Mutating a minibinder against a DUF309 protein

The target is a DUF309 domain-containing protein from Bacillales.

Target sequence: MKQYPEAYLAYLLYFHAERDYFECHEVMEEFWKEHPGDERSKTYVALIQIAVGMYHIRRGNRSGAAKMLQSAAGNMDAAHLASLGLDADKLKQILSQTLTQIEHQDYVYADINLPISDMALNAWCAAECERKGLMWQGASRLLDEELTHKHTRRDRSEVISERARQQQIRKEKGGAK

Starting binder sequence: RIKELIEQFTKEELRIIFDAFYGEDGNGNPFDEKAVKKIRKKLGDKVKDLSPEELLLIAIRFSFYNDDLQ

Co-folded model of the target and the binder:
Amino acid sequence: MKQYPEAYLAYLLYFHAERDYFECHEVMEEFWKEHPGDERSKTYVALIQIAVGMYHIRRGNRSGAAKMLQSAAGNMDAAHLASLGLDADKLKQILSQTLTQIEHQDYVYADINLPISDMALNAWCAAECERKGLMWQGASRLLDEELTHKHTRRDRSEVISERARQQQIRKEKGGAK
Amino acid sequence: RIKELIEQFTKEELRIIFDAFYGEDGNGNPFDEKAVKKIRKKLGDKVKDLSPEELLLIAIRFSFYNDDLQ
């Protein structure tokens, strides 16, 4: 297998096995901070935005998620994605499809899998998951409140969460298509 | 650390940073000079030593709280 950053490998496992999008954000943000001037910096930001977008979709915050996924698409570089073992064209297609799907009022959350083109990388991820008792590219556990709400909040956040949820409901009712 | 940087800002200041990148005219791109200039104009010395990428990552991290906030 090619040498990939350990944080990126962890990101892939969190994203596809545990569906822990908050941890995806944490490991890649830390890696980004530790590597100033990395030529793939925008691509790491795009990966963060994809995970944060999926986090918000799963929580029902589709308008904020759309902004994240649109931004991720704008931050992608095909050569940098290829150097990370990803198929850039398929990833753009997946993001475009996801953006279209979440516009619909009756959308039901669906996982996505990043298009890994490096077969050795994919095999490594699958083997690592097997060793850990995880399911590579397994379905989200939608009733797992720890994963759904895995972020730091202050007491005031509970009031604001209710306002954001009500705003999302109004957008879905009034802004469908 | 971005987590520690966020604690230095009020919610209103974080919303200014978030809206510059993810508001109606924002594109969530650290090379969006318009967004970065807007943030620096409004927040001045508080953000003068932060790179465009740091500002964007602050906005992205705030989205976890903004999901709860707005």

All structures and binding effects here are model predictions, so experiments might show something different.

The first mutant changes binder Lys11 to Glu and Leu57 to Pro, and binding is predicted to suffer. Position 11, in helix 2, has no steady target contact either way. Pro57, in helix 4, still rests against target Trp32, but the binder shifts and its Glu54 loses that tryptophan. Proline may distort the helix, though the two mutations share the result.

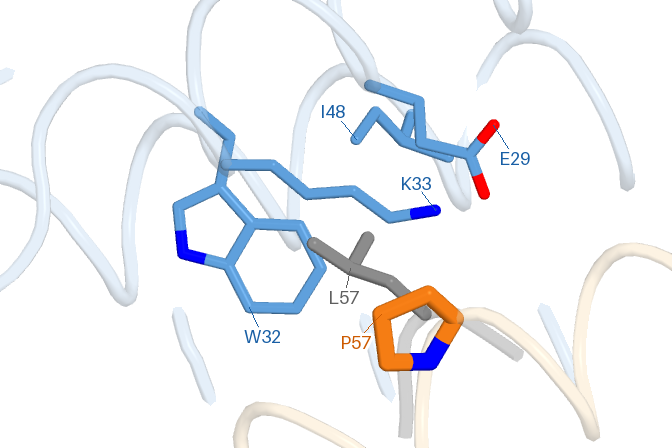
Binder Leu57 to Pro, with the old side chain in gray, the new one in orange, and target Glu29, Trp32, Lys33 and Ile48 in blue. In every panel, a dashed line is a polar contact in that particular model; the description keeps to bonds found in a majority of the models.

Swapped into the parent sequence, Leu56 to Tyr and Asp67 to Glu impair predicted binding. Tyr56 hydrogen-bonds to target Gln49, which leucine only grazed, while position 67 stays at the fringe of target Arg59. The binder moves, however, and its Tyr22 loses its own bond to Gln49, so the new bond may merely replace an old one.

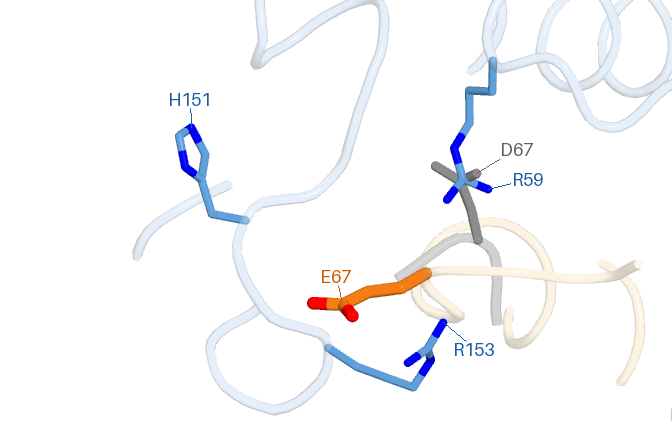
Binder Asp67 to Glu near target Arg59, His151 and Arg153, with the old binder overlaid on the new pose.

Binder Tyr65 to Glu is likely a setback. The tyrosine has no lasting contact with the target, whereas the glutamate in this model lies close to target Asp155. Repulsion between the negative charges is a plausible cost.

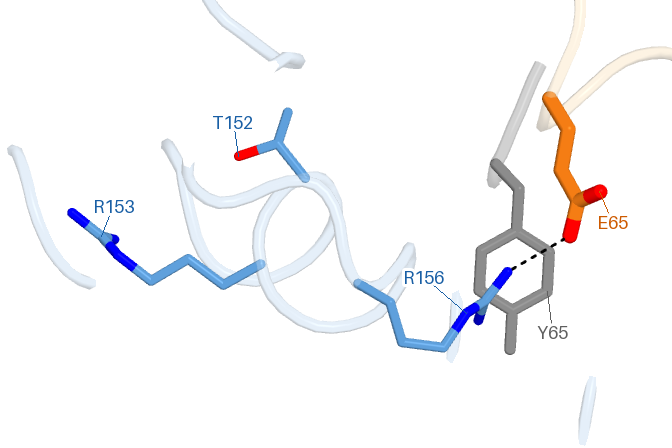
Binder Tyr65 to Glu, with target Thr152, Arg153 and Arg156.

If binder Glu53 is changed to Arg, binding is expected to be much weaker. The arginine keeps the contact with target Trp32, reaches Pro36, and hydrogen-bonds to Ser41 and the Trp32 backbone. Yet the binder shifts, and its Asn27 loses a backbone bond to target Ser71. Accommodating the long, positive side chain may cost more elsewhere than it gains locally.

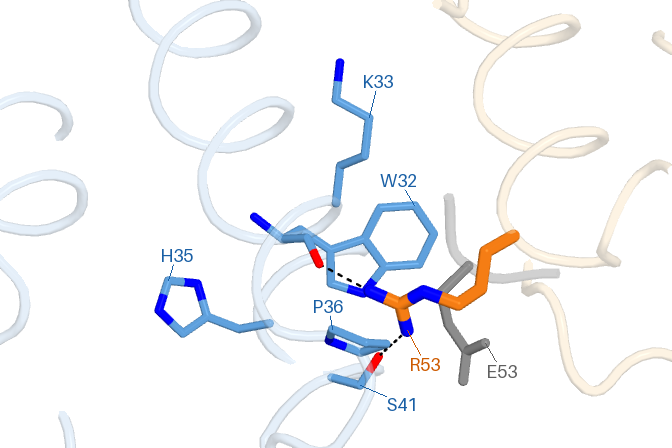
Binder Glu53 to Arg, with target Trp32, Pro36 and Ser41.

In the parent sequence, Leu57 to Trp weakens modelled binding. The larger ring touches target Glu29 and Ile48 as well as Trp32, but binder Ile60 comes away from target Gln49 and Val52. The extra bulk may keep the neighboring turn of helix from settling in.

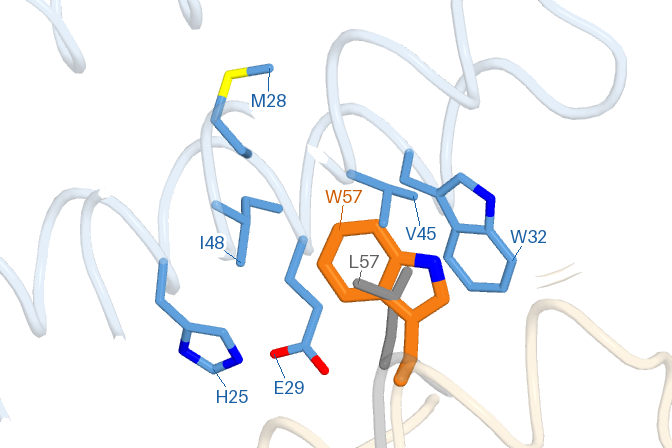
Binder Leu57 to Trp, with target Glu29, Trp32 and Ile48.

Binder Tyr65 to Leu is probably a step backward. Neither side chain holds a steady contact with the target, so the contacts do not explain the loss.

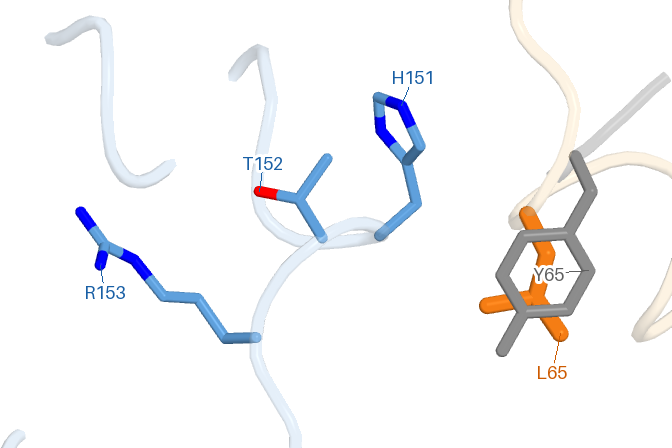
Binder Tyr65 to Leu, with target His151, Thr152 and Arg153.

With binder Lys11 changed to Asp, binding is predicted to be compromised. Neither residue engages the target. Aspartate reverses the charge and is a poor helix former, so the effect could be indirect.

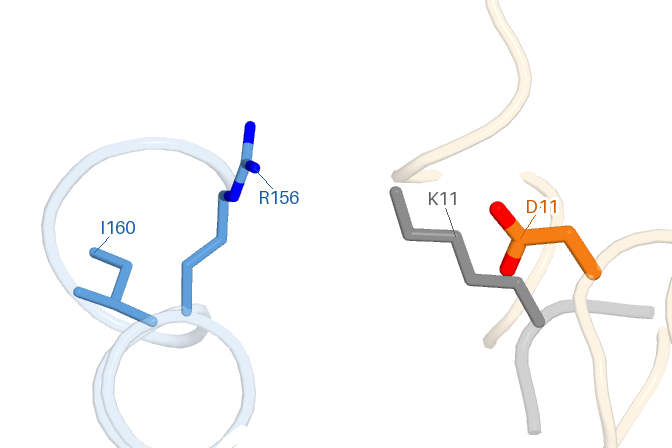
Binder Lys11 to Asp, with target Arg156 and Ile160.

Putting Asp68 to Tyr into the parent sequence lowers computed binding. This position, in the binder's tail, finds no steady partner on the target before or after, leaving the cause unclear.

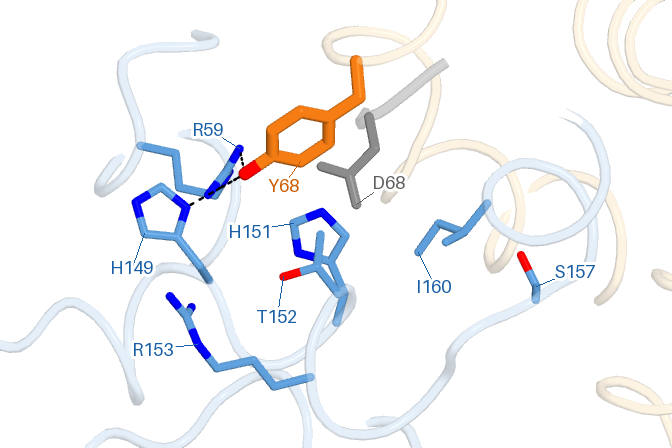
Binder Asp68 to Tyr, with target Arg59, His149, His151 and Arg153.

Binder Arg61 to Ser with Phe64 to Met is likely a change for the worse. Serine hydrogen-bonds to target His25 but gives up arginine's salt bridges to Glu26 and Glu29. Methionine keeps most of phenylalanine's neighbors, losing target His151, and the binder shifts. Removing a positive charge from an acidic patch and removing a ring from an aromatic pocket could both contribute.

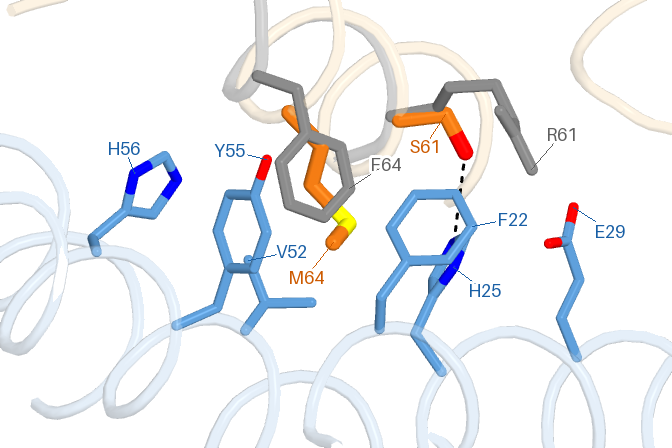
Binder Arg61 to Ser and Phe64 to Met near target Phe22, His25, Glu29 and Tyr55, with the old binder overlaid on the new pose.

If binder Asn27 to Asp and Glu53 to Met are made together, binding is predicted to improve. Loop residue 27 bonds to target Ser71 through its backbone, just as before. Met53 keeps glutamate's contact with target Trp32 and adds Ser41 and Val45. A flexible, nonpolar side chain plausibly suits this largely hydrophobic patch, although neither mutation is tested alone. Both join the parent sequence.

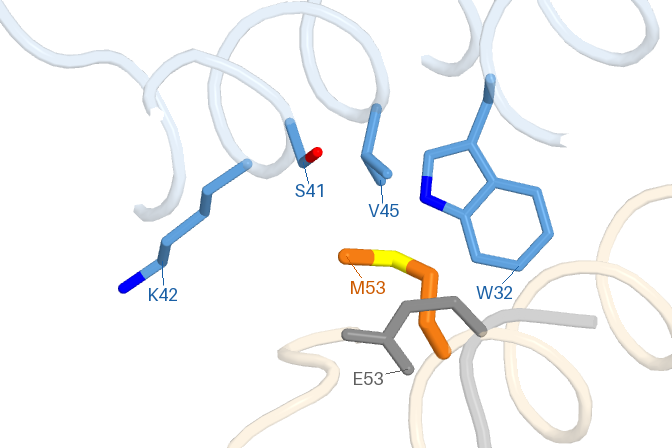
Binder Glu53 to Met, with target Trp32, Ser41, Lys42 and Val45.

Swapped into this new parent sequence, Tyr65 to Glu boosts predicted binding and is carried forward. Glu65 has no steady target contact, and this time no close approach to target Asp155 appears. Elsewhere, binder Pro30 and Leu56 settle against target Val45 and binder Phe31 meets target Ser41, while some other contacts lapse. The benefit may come from subtly different seating, which would help explain why the same mutation fares differently in two backgrounds.

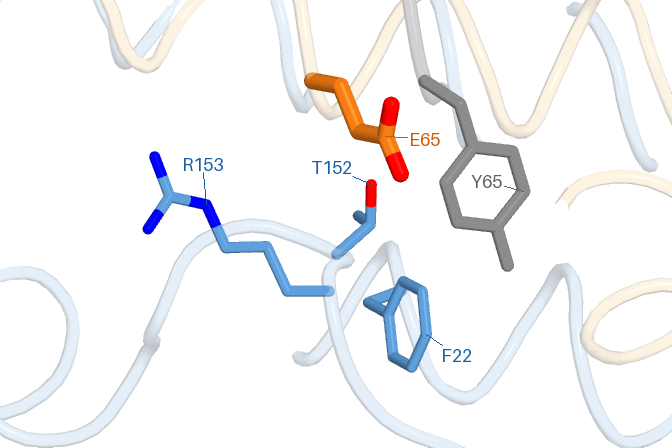
Binder Tyr65 to Glu, with target Phe22, Thr152 and Arg153.

Binder Asn29 to Asp with Phe64 to Leu is likely a setback. Asp29 turns a glancing contact with target Lys42 into a salt bridge, and Leu64 still touches target Phe22, His25, Val52 and Tyr55. However, the contacts just gained by binder Pro30, Phe31 and Leu56 disappear, and the salt bridge apparently cannot make up the difference.

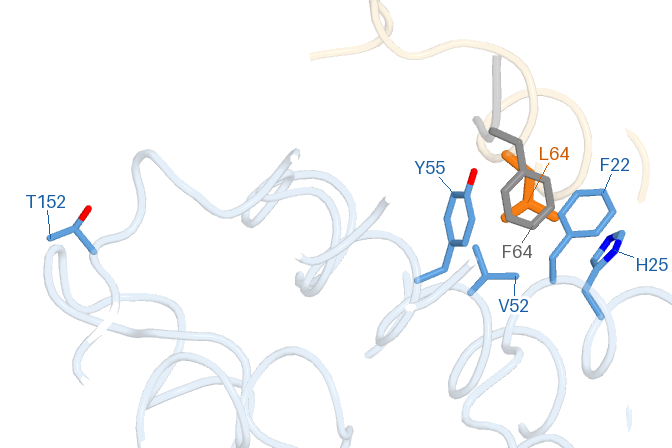
Binder Phe64 to Leu, with target Phe22, His25, Val52 and Tyr55.

Changing binder Glu65 to Val is expected to compromise binding. Valine makes no steady target contact either, but binder Pro30, Phe31 and Leu56 again lose their hold around target Ser41 and Val45. Position 65 seems to act indirectly, perhaps through charge or valine's weaker preference for helices.

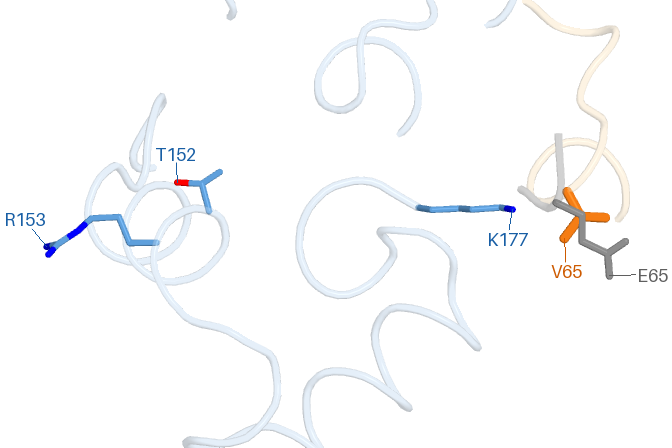
Binder Glu65 to Val, with target Thr152, Arg153 and Lys177.

Alone in the parent sequence, Phe64 to Leu sharply impairs modelled binding. Leucine touches the same target residues as phenylalanine, but probably fills their aromatic pocket less well than a flat ring does. The same contacts from binder Pro30, Phe31 and Leu56 are lost too. Because the mutant that also carries Asp29 fares less badly, its salt bridge may soften the damage.

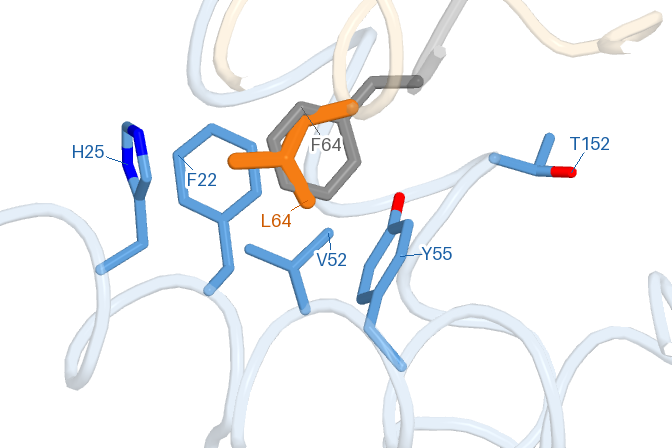
Binder Phe64 to Leu, with target Phe22, His25, Val52, Tyr55 and Thr152.

Binder Asp68 to Asn with Gln70 to Asn is likely a wash, and neither is kept. Position 68 remains without a steady partner, while the previously unengaged position 70 gains a hydrogen bond to target Ser63. At the tip of a presumably mobile tail, such a bond may be worth little more than one to water.

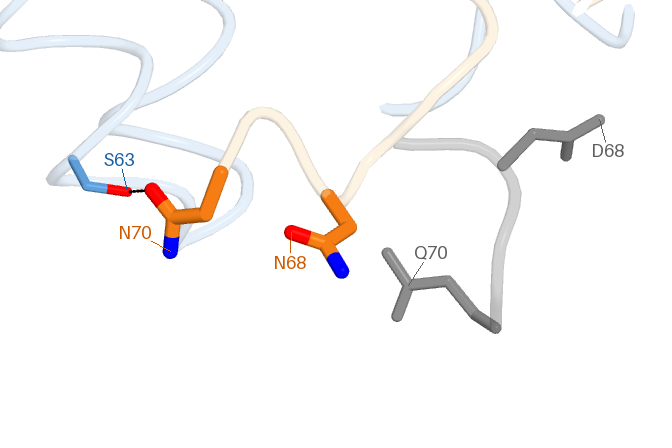
Binder Asp68 to Asn and Gln70 to Asn near target Ser63, with the old binder overlaid on the new pose.

The best design overall carries Asn27 to Asp, Glu53 to Met and Tyr65 to Glu. It is predicted to bind far better than the start, and its interface is modelled with confidence.

Final binder sequence: RIKELIEQFTKEELRIIFDAFYGEDGDGNPFDEKAVKKIRKKLGDKVKDLSPMELLLIAIRFSFENDDLQ

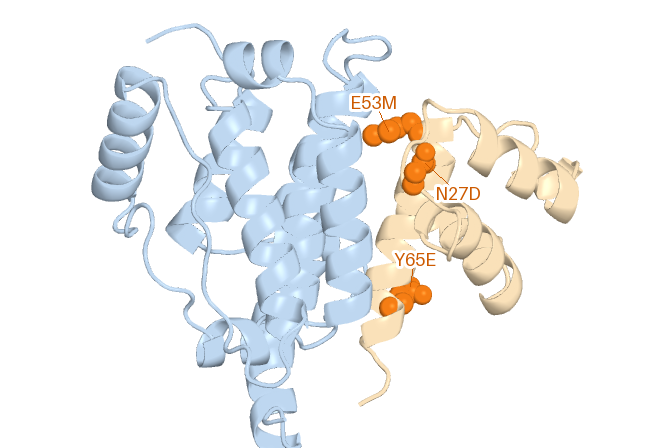
The whole final complex, with the target in pale blue, the binder in pale orange and the mutated side chains as orange spheres.

Against this target, the predictions favor a binder whose helix 4 presents a well-fitted nonpolar face: Met53, Leu56 and Leu57 around target Trp32 and Val45, Ile60 on target Val52, and especially an aromatic Phe64 among target Phe22, His25, Val52 and Tyr55. Polar partners border that face, with binder Arg61, Ser63 and Asp67 meeting target Glu26, His56 and Arg59, respectively. Binder Tyr22 and the backbone of Asp27 and Gly28 add hydrogen bonds across target Gln49, Lys67, Ser71 and Asn75, while binder Pro30 and Phe31 cover target Val45. Glutamate is favored at binder position 65, but only with Asp27 and Met53 in place.

The predictions argue against arginine at binder position 53, tryptophan at 57 and leucine at 64, and against assuming that positions outside the interface are free to change. They favor keeping the existing fit over adding a contact that unseats its neighbors.